# A helical minibinder against a bacterial DUF1330 protein

The starting design is an 83-residue helical minibinder that lies against a bacterial DUF1330 domain-containing protein.

Target sequence: MSKGYWIARVDVHDADGYPAYVETAKPAFERFGANFLARGGKTDAIEGPGRARNVIIEFPSFQHAVDCYNSPEYQEAVKIRQKVADGEIVIVEGI

Starting binder sequence: MSKSLKKKKLRQVKSLAEELEANFDEDSEVVIEMSQIAQAVKRGVNKKPDKLYKDTEKTAKKLAKKFEGKPKEAMLALLKIVQ

In silico complex, binder last:
Amino acid sequence: MSKGYWIARVDVHDADGYPAYVETAKPAFERFGANFLARGGKTDAIEGPGRARNVIIEFPSFQHAVDCYNSPEYQEAVKIRQKVADGEIVIVEGI
Amino acid sequence: MSKSLKKKKLRQVKSLAEELEANFDEDSEVVIEMSQIAQAVKRGVNKKPDKLYKDTEKTAKKLAKKFEGKPKEAMLALLKIVQ
């Protein structure tokens, strides 16, 4: 079965507030089988401006990735994340 | 600032960020702050390098007062890099 992925590029402008987002989001990631492949580690933006924090999350399927984002648990975390960070999340299907 | 000196400082900032990532949780405040600083330095080094390092100096001073222990030592090291 093809996996689903979040690819997120994030700039954190309130690092003091970011852990609250992480803790609030955790139940959603656990419920939908999230497997972090990259989580704010070493990064090099080769072309374009890039962002400082890059995250890749693998899910059991594209639908699991979509359902995680739309879950009540994650939507509560969105409210926090939008106050402390800017960025993009793209959901893609693997091969 | 000379081209050689700019490259040296950029490498030193990147190296400091990598060291913090190795010693602290990727979601910790100090790692997040250092990662944002490293990216900002990379973005600005070829545009306005003097302003960039002056702004980084201000940020490093602020964070050195905010943090204690090893995170504070890291911000003091950053300050020393950027003068």
């Amino acid at each position: 079965m093809s996996k689903g992925y979040w690819i997120a590029r994030v700039d954190v402008h309130d690092a003091d507030g970011y852990p609250a987002y992480v803790e609030t989001a955790k139940p959603a990631f656990e419920r939908f089988g999230a497997n972090f492949l990259a989580r704010g580690g070493k990064t090099d933006a080769i072309e374009g401006p890039g962002r400082a924090r890059n995250v890749i999350i693998e899910f059991p399927s594209f639908q699991h990735a979509v359902d995680c984002y739309n879950s009540p648990e994650y939507q509560e975390a969105v409210k926090i994340r939008q106050k402390v960070a800017d960025g993009e999340i793209v959901i893609v299907e693997g091969i | 600032m000379s081209k050689s000196l700019k490259k040296k400082k950029l490498r030193q900032v990147k190296s400091l960020a990598e060291e913090l990532e190795a010693n602290f949780d990727e979601d910790s405040e100090v790692v997040i702050e250092m990662s944002q600083i490293a990216q900002a330095v990379k973005r600005g080094v070829n545009k306005k390098p003097d302003k960039l390092y002056k702004d980084t100096e201000k940020t490093a001073k602020k964070l050195a007062k905010k943090f204690e222990g090893k995170p504070k030592e890291a911000m003091l090291a950053l300050l020393k890099i950027v003068q």

The binder's second helix makes most of the contacts. Its early turns rest on a nonpolar patch formed by the target's Val12, Ala15 and Tyr18. Farther along, the binder's Lys42 and Arg43 form salt bridges with the target's Asp44 and Asp11, respectively. The loop before this helix meets the target's Arg39 and Arg53, and the first helix reaches the target's Lys42.

All the structures and effects described here are computed predictions, and none has been measured experimentally. Each mutant is built from and compared with the reference, meaning the best design so far, initially the starting design.

## The second helix beside target Val12 and Ala15

Q36M replaces the binder's Gln36, which lies against the target's Asp11, Val12 and Ala52 and hydrogen bonds to the Val12 backbone. As far as binding the target goes, the substitution is predicted to be detrimental. The mutant cannot be placed reliably on the target, but methionine has no amide, so losing that hydrogen bond is a plausible cost.

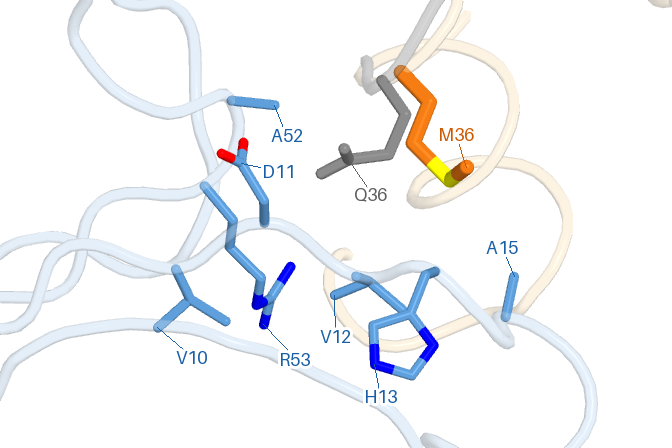
Q36M near target Asp11, Val12 and Ala52, with the old side chain in gray, the new one in orange and target residues in blue. Only one of the repeated predictions is pictured each time, with dashes for its possible hydrogen bonds; the text counts only contacts that most of the models share.

Q36Y exchanges the same glutamine, with its bond to target Val12, for an aromatic residue. This likely makes the binder looser than the reference. Its position is again uncertain. Tyrosine can donate a hydrogen bond, but its hydroxyl sits at the end of a rigid ring and may be unable to stand in for the amide.

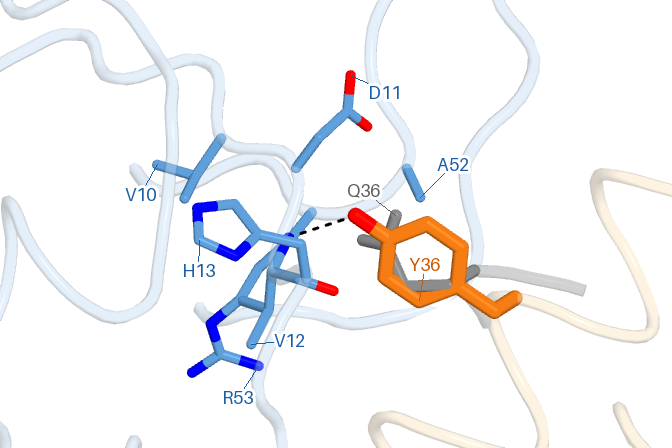
Q36Y beside target Asp11, Val12, His13 and Ala52.

E33D shortens the binder's Glu33, which rests against target Ala15. In a word, the prediction is worse. No dependable arrangement emerges for the complex. Since the charge is unchanged, the cause may be aspartate's shorter reach or its lower tendency to form a helix.

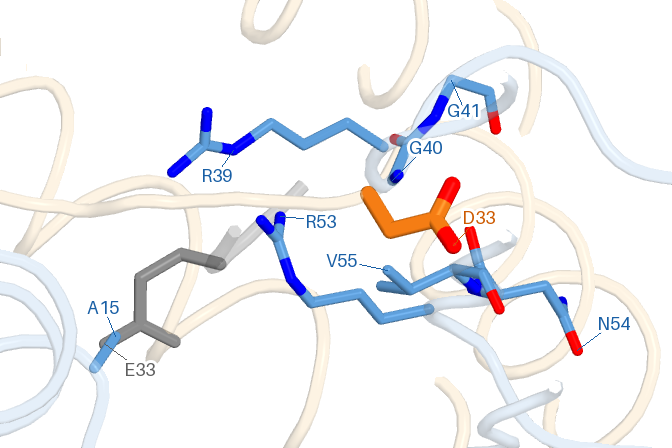
E33D overlaid on the reference pose, with target Ala15, Arg39 and Arg53 among the residues drawn.

I32F and K66N come together. The binder's Ile32 sits on the target's Val12, Ala15 and Tyr18, while its Lys66, in the third helix, only grazes target Asp16. The pair tends to worsen predicted binding, and the new contacts are uncertain. A phenyl ring may fit the patch poorly, or the lysine's charge may be missed, but this mutant cannot separate the two effects.

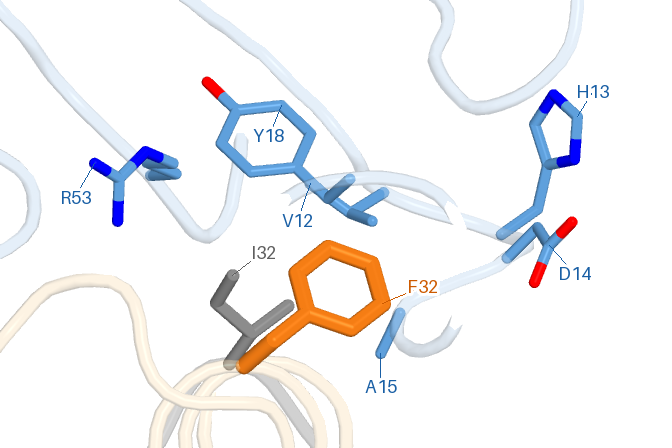
I32F overlaid on the reference pose, near target Val12, Ala15 and Tyr18.

Q36N removes one methylene from the binder's Gln36, the residue touching target Asp11, Val12 and Ala52. The mutant is predicted to outbind the reference, and Q36N is carried forward. Asn36 keeps the hydrogen bond to the target's Val12 backbone while giving up glutamine's packing. Together with methionine and tyrosine, this suggests that a well-placed amide matters more here than bulk, and a shorter side chain has less freedom to lose on binding.

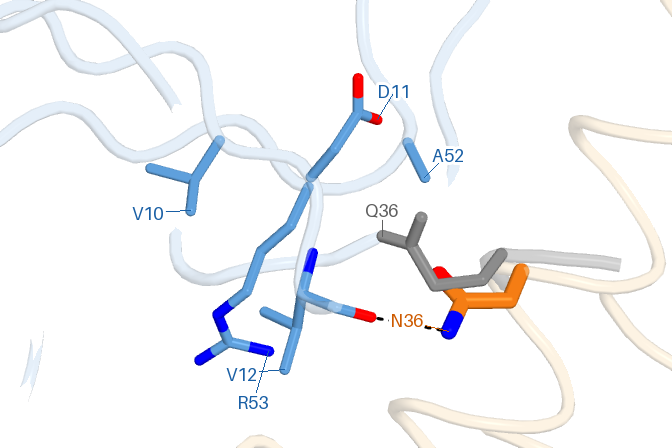
Q36N with target Asp11, Val12 and Ala52.

## The first helix and the nonpolar patch

E21L changes Glu21 of the binder's first helix, which makes only glancing contact with target Gly40. For binding, the computed effect is beneficial, and the substitution joins the reference. Leu21 settles against target Gly41. Glycine leaves its backbone accessible, and leucine can probably cover that surface without the cost of stripping water from a charge.

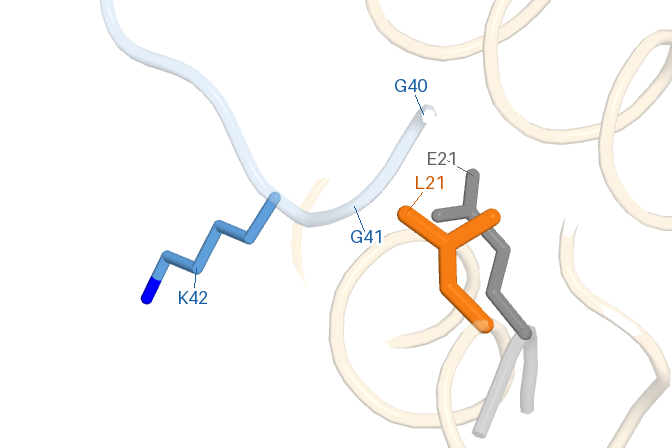
E21L beside target Gly40, Gly41 and Lys42.

I32K puts lysine in place of the binder's Ile32, over the target's Val12, Ala15 and Tyr18. The result is expected to be a far looser binder than the reference. There is no trustworthy model of its contacts, but the likely problem is a charged group pressed against a nonpolar surface that the branched isoleucine suits well.

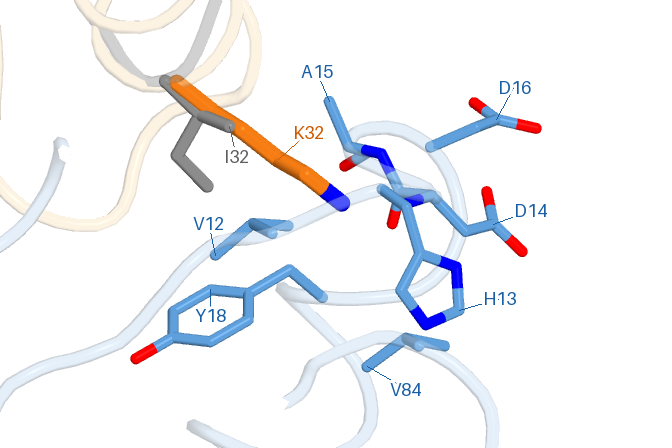
I32K overlaid on the reference pose, near target Val12, Ala15, Asp16 and Tyr18.

## Facing the target's basic residues

D27E lengthens Asp27 in the binder's loop, which touches target Val22 and Arg39 and forms salt bridges with target Arg39 and Arg53. The one-word summary of the prediction is worse. Glu27 retains all these partners, so the contacts do not explain the loss. The longer side chain may simply reach them in a less comfortable conformation.

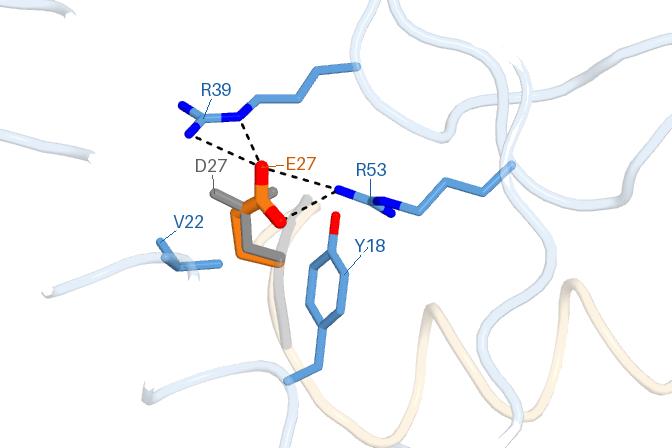
D27E among target Tyr18, Val22, Arg39 and Arg53.

Consider E18N, which removes the charge from the binder's Glu18. In the current reference, this residue leans on target Lys42 without the salt bridge seen at the start. The substitution tends to leave modelled binding about where it is, and Glu18 stays. Asn18 touches the same lysine, suggesting that the charge adds little here.

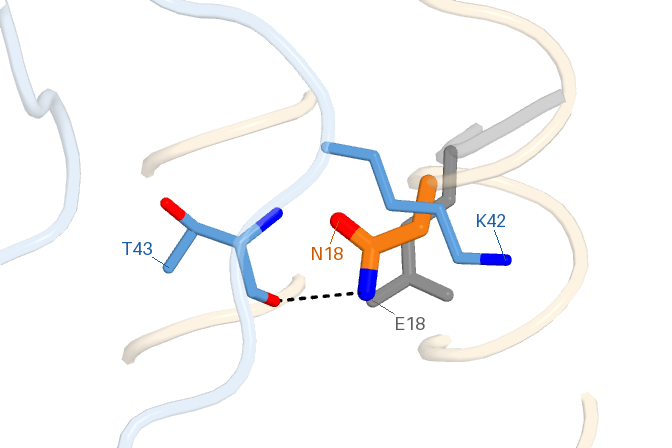
E18N next to target Lys42 and Thr43.

D27F places a phenyl ring where the binder's Asp27 pairs with target Arg39 and Arg53. This mutant is predicted to underperform the reference by a wide margin, and it has no well-defined position on the target. Phenylalanine cannot form either salt bridge and needs more room. Since glutamate costs less, both negative charge and compact size appear to count.

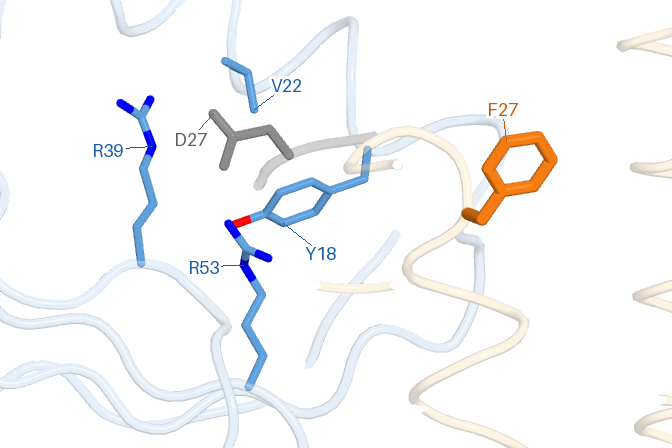
D27F overlaid on the reference pose, with target Val22, Arg39 and Arg53.

## Around target Gly40, Ala52 and Arg53

E26P and S35Q are made together. The binder's Glu26 rests on target Arg39 and uses its own backbone to hydrogen bond with target Arg53, while the binder's Ser35 scarcely reaches target Gly40 and Ala52. In terms of predicted binding, the pair is beneficial, and both are kept.

Pro26 preserves the glutamate's contacts. Gln35 lies against target Gly40 and Arg53 and hydrogen bonds to both Arg53 and the Gly41 backbone, and the binder's Val31 now touches target Gly40 too. Glutamine may fill a polar gap while proline stiffens the loop, though neither can be credited alone.

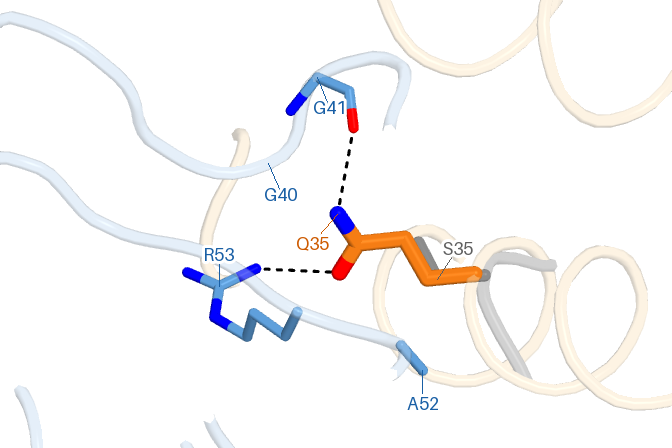
S35Q with target Gly40, Gly41, Ala52 and Arg53.

Q39A trims the binder's Gln39, which touches target Arg51 and Ala52 and hydrogen bonds to the backbone of target Pro49. This likely makes a tighter binder, and it becomes the reference. Ala39 touches only target Ala52, so contacts alone do not account for the gain. Alanine strongly favors a helix, and the lost hydrogen bond may have been worth little in competition with water.

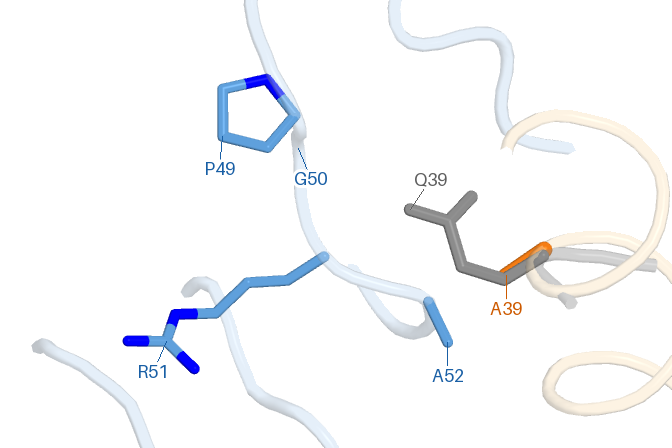
Q39A beside target Pro49, Gly50, Arg51 and Ala52.

Q35Y substitutes tyrosine for the binder's Gln35, which hydrogen bonds to target Gly41 and Arg53. Put briefly, the prediction is far worse. The mutant's placement is unresolved, but a large ring probably cannot fit this close to the target backbone and reproduce the amide's bonds.

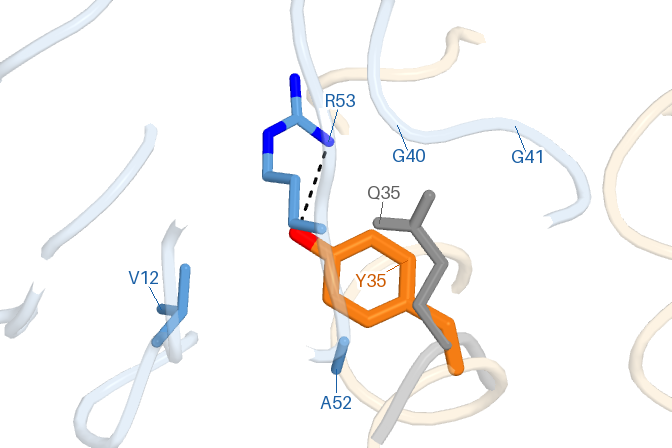
Q35Y near target Gly40, Gly41, Ala52 and Arg53.

## The early turns of the second helix

Now take E29L with V31I. The binder's Glu29 touches target Ala15 and Asp16, bringing two negative charges close, and its Val31 touches target Gly40. Together the substitutions tend to worsen computed binding greatly. Leu29 keeps only the contact with target Ala15, and Ile31 still meets target Gly40. With the repulsion gone, the contacts offer no clear explanation. Isoleucine might crowd the target backbone, but either substitution could be responsible.

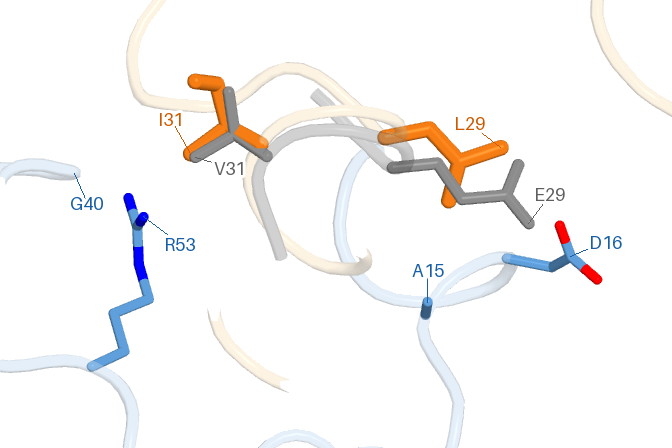
E29L and V31I with target Ala15, Asp16, Gly40 and Arg53.

Q35L puts a nonpolar side chain in place of the binder's Gln35, which sits on target Gly40 and Arg53 and bonds to Gly41 and Arg53. The mutant is expected to underperform the reference. Leu35 keeps the packing but loses the hydrogen bonds. Elsewhere, the binder's Leu21 gains contact with target Lys42, and its Val31 leaves target Gly40. Filling this space appears insufficient without the polar interactions.

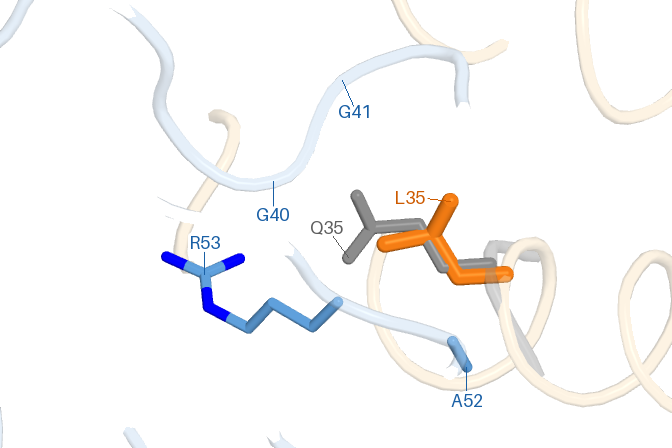
Q35L beside target Gly40, Gly41 and Arg53.

E29P changes only the binder's Glu29, the neighbor of target Ala15 and Asp16. Its predicted effect on binding is beneficial, and it is carried forward. Pro29 nestles against target Ala15 and Pro19 and presents no charge to Asp16. Proline is often well tolerated at the beginning of a helix, so it may steady this turn while adding packing and relieving repulsion. Leucine also removes the charge, but the accompanying V31I prevents a clean comparison.

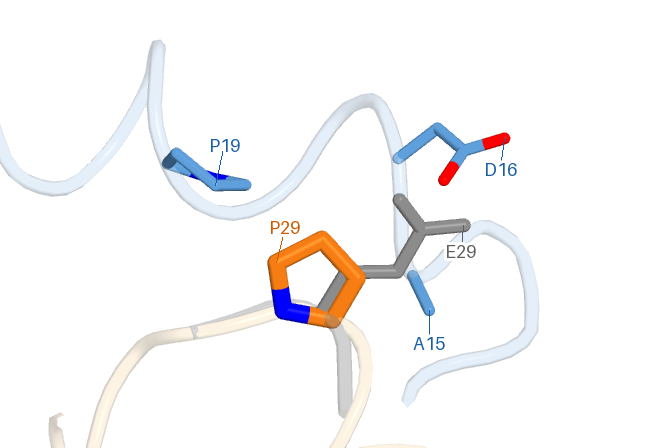
E29P with target Ala15, Asp16 and Pro19.

Q35Y is now made with Pro29 in place, again replacing the glutamine that bonds to target Gly41 and Arg53. It likely makes the binder far looser than the reference. Tyr35 lies along target Gly41, Lys42 and Thr43 and hydrogen bonds to that lysine's backbone. Meanwhile, the binder's Pro26, Val31 and Ile32 lose their packing against target Arg39, Gly40 and Arg53, respectively. The ring seems to win its own contacts by displacing those of its neighbors.

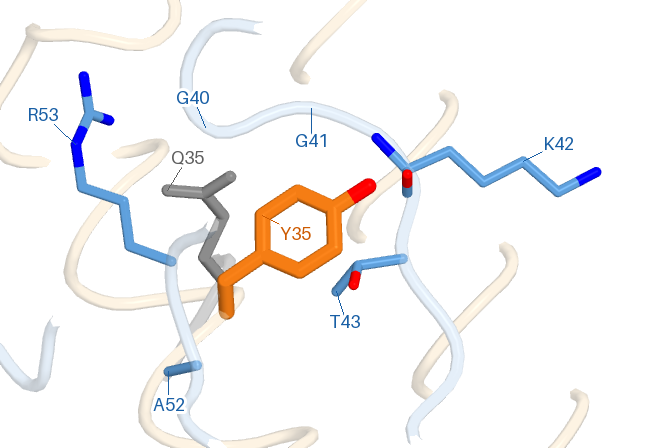
Q35Y with target Gly41, Lys42, Thr43 and Arg53.

## The interface as a whole

The best design carries E21L, E26P, E29P, S35Q, Q36N and Q39A. It is predicted to bind far better than the starting design, and its interface is modelled with confidence.

Final binder sequence: MSKSLKKKKLRQVKSLAEELLANFDPDSPVVIEMQNIAAAVKRGVNKKPDKLYKDTEKTAKKLAKKFEGKPKEAMLALLKIVQ

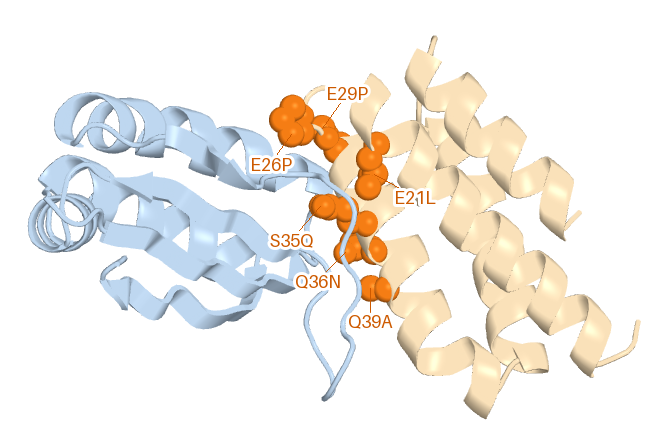
The whole final complex, with the target in pale blue, the binder in pale orange and side chains that differ from the start as orange spheres.

The predictions favor a binder anchored by Asp27, a short acid pairing with the target's Arg39 and Arg53, and Ile32, a branched hydrophobic residue on the target's Val12, Ala15 and Tyr18. Beside them, they favor amides sized to reach the target backbone: Gln35 for Gly41 and Asn36 for Val12.

Around this center, the preferred binder has leucine at 21, proline at 29 and alanine at 39, with proline at 26 supported only alongside Gln35. Its Lys42, Arg43 and Lys66 form salt bridges with the target's Asp44, Asp11 and Asp16, although no mutant isolates their value. Charge at binder position 18 appears optional.

The predictions argue most strongly against aromatic rings at binder positions 27 and 35, lysine at 32, and Leu29 combined with Ile31. They also discourage lengthening Asp27, shortening Glu33, and giving up the amide at 35 or 36.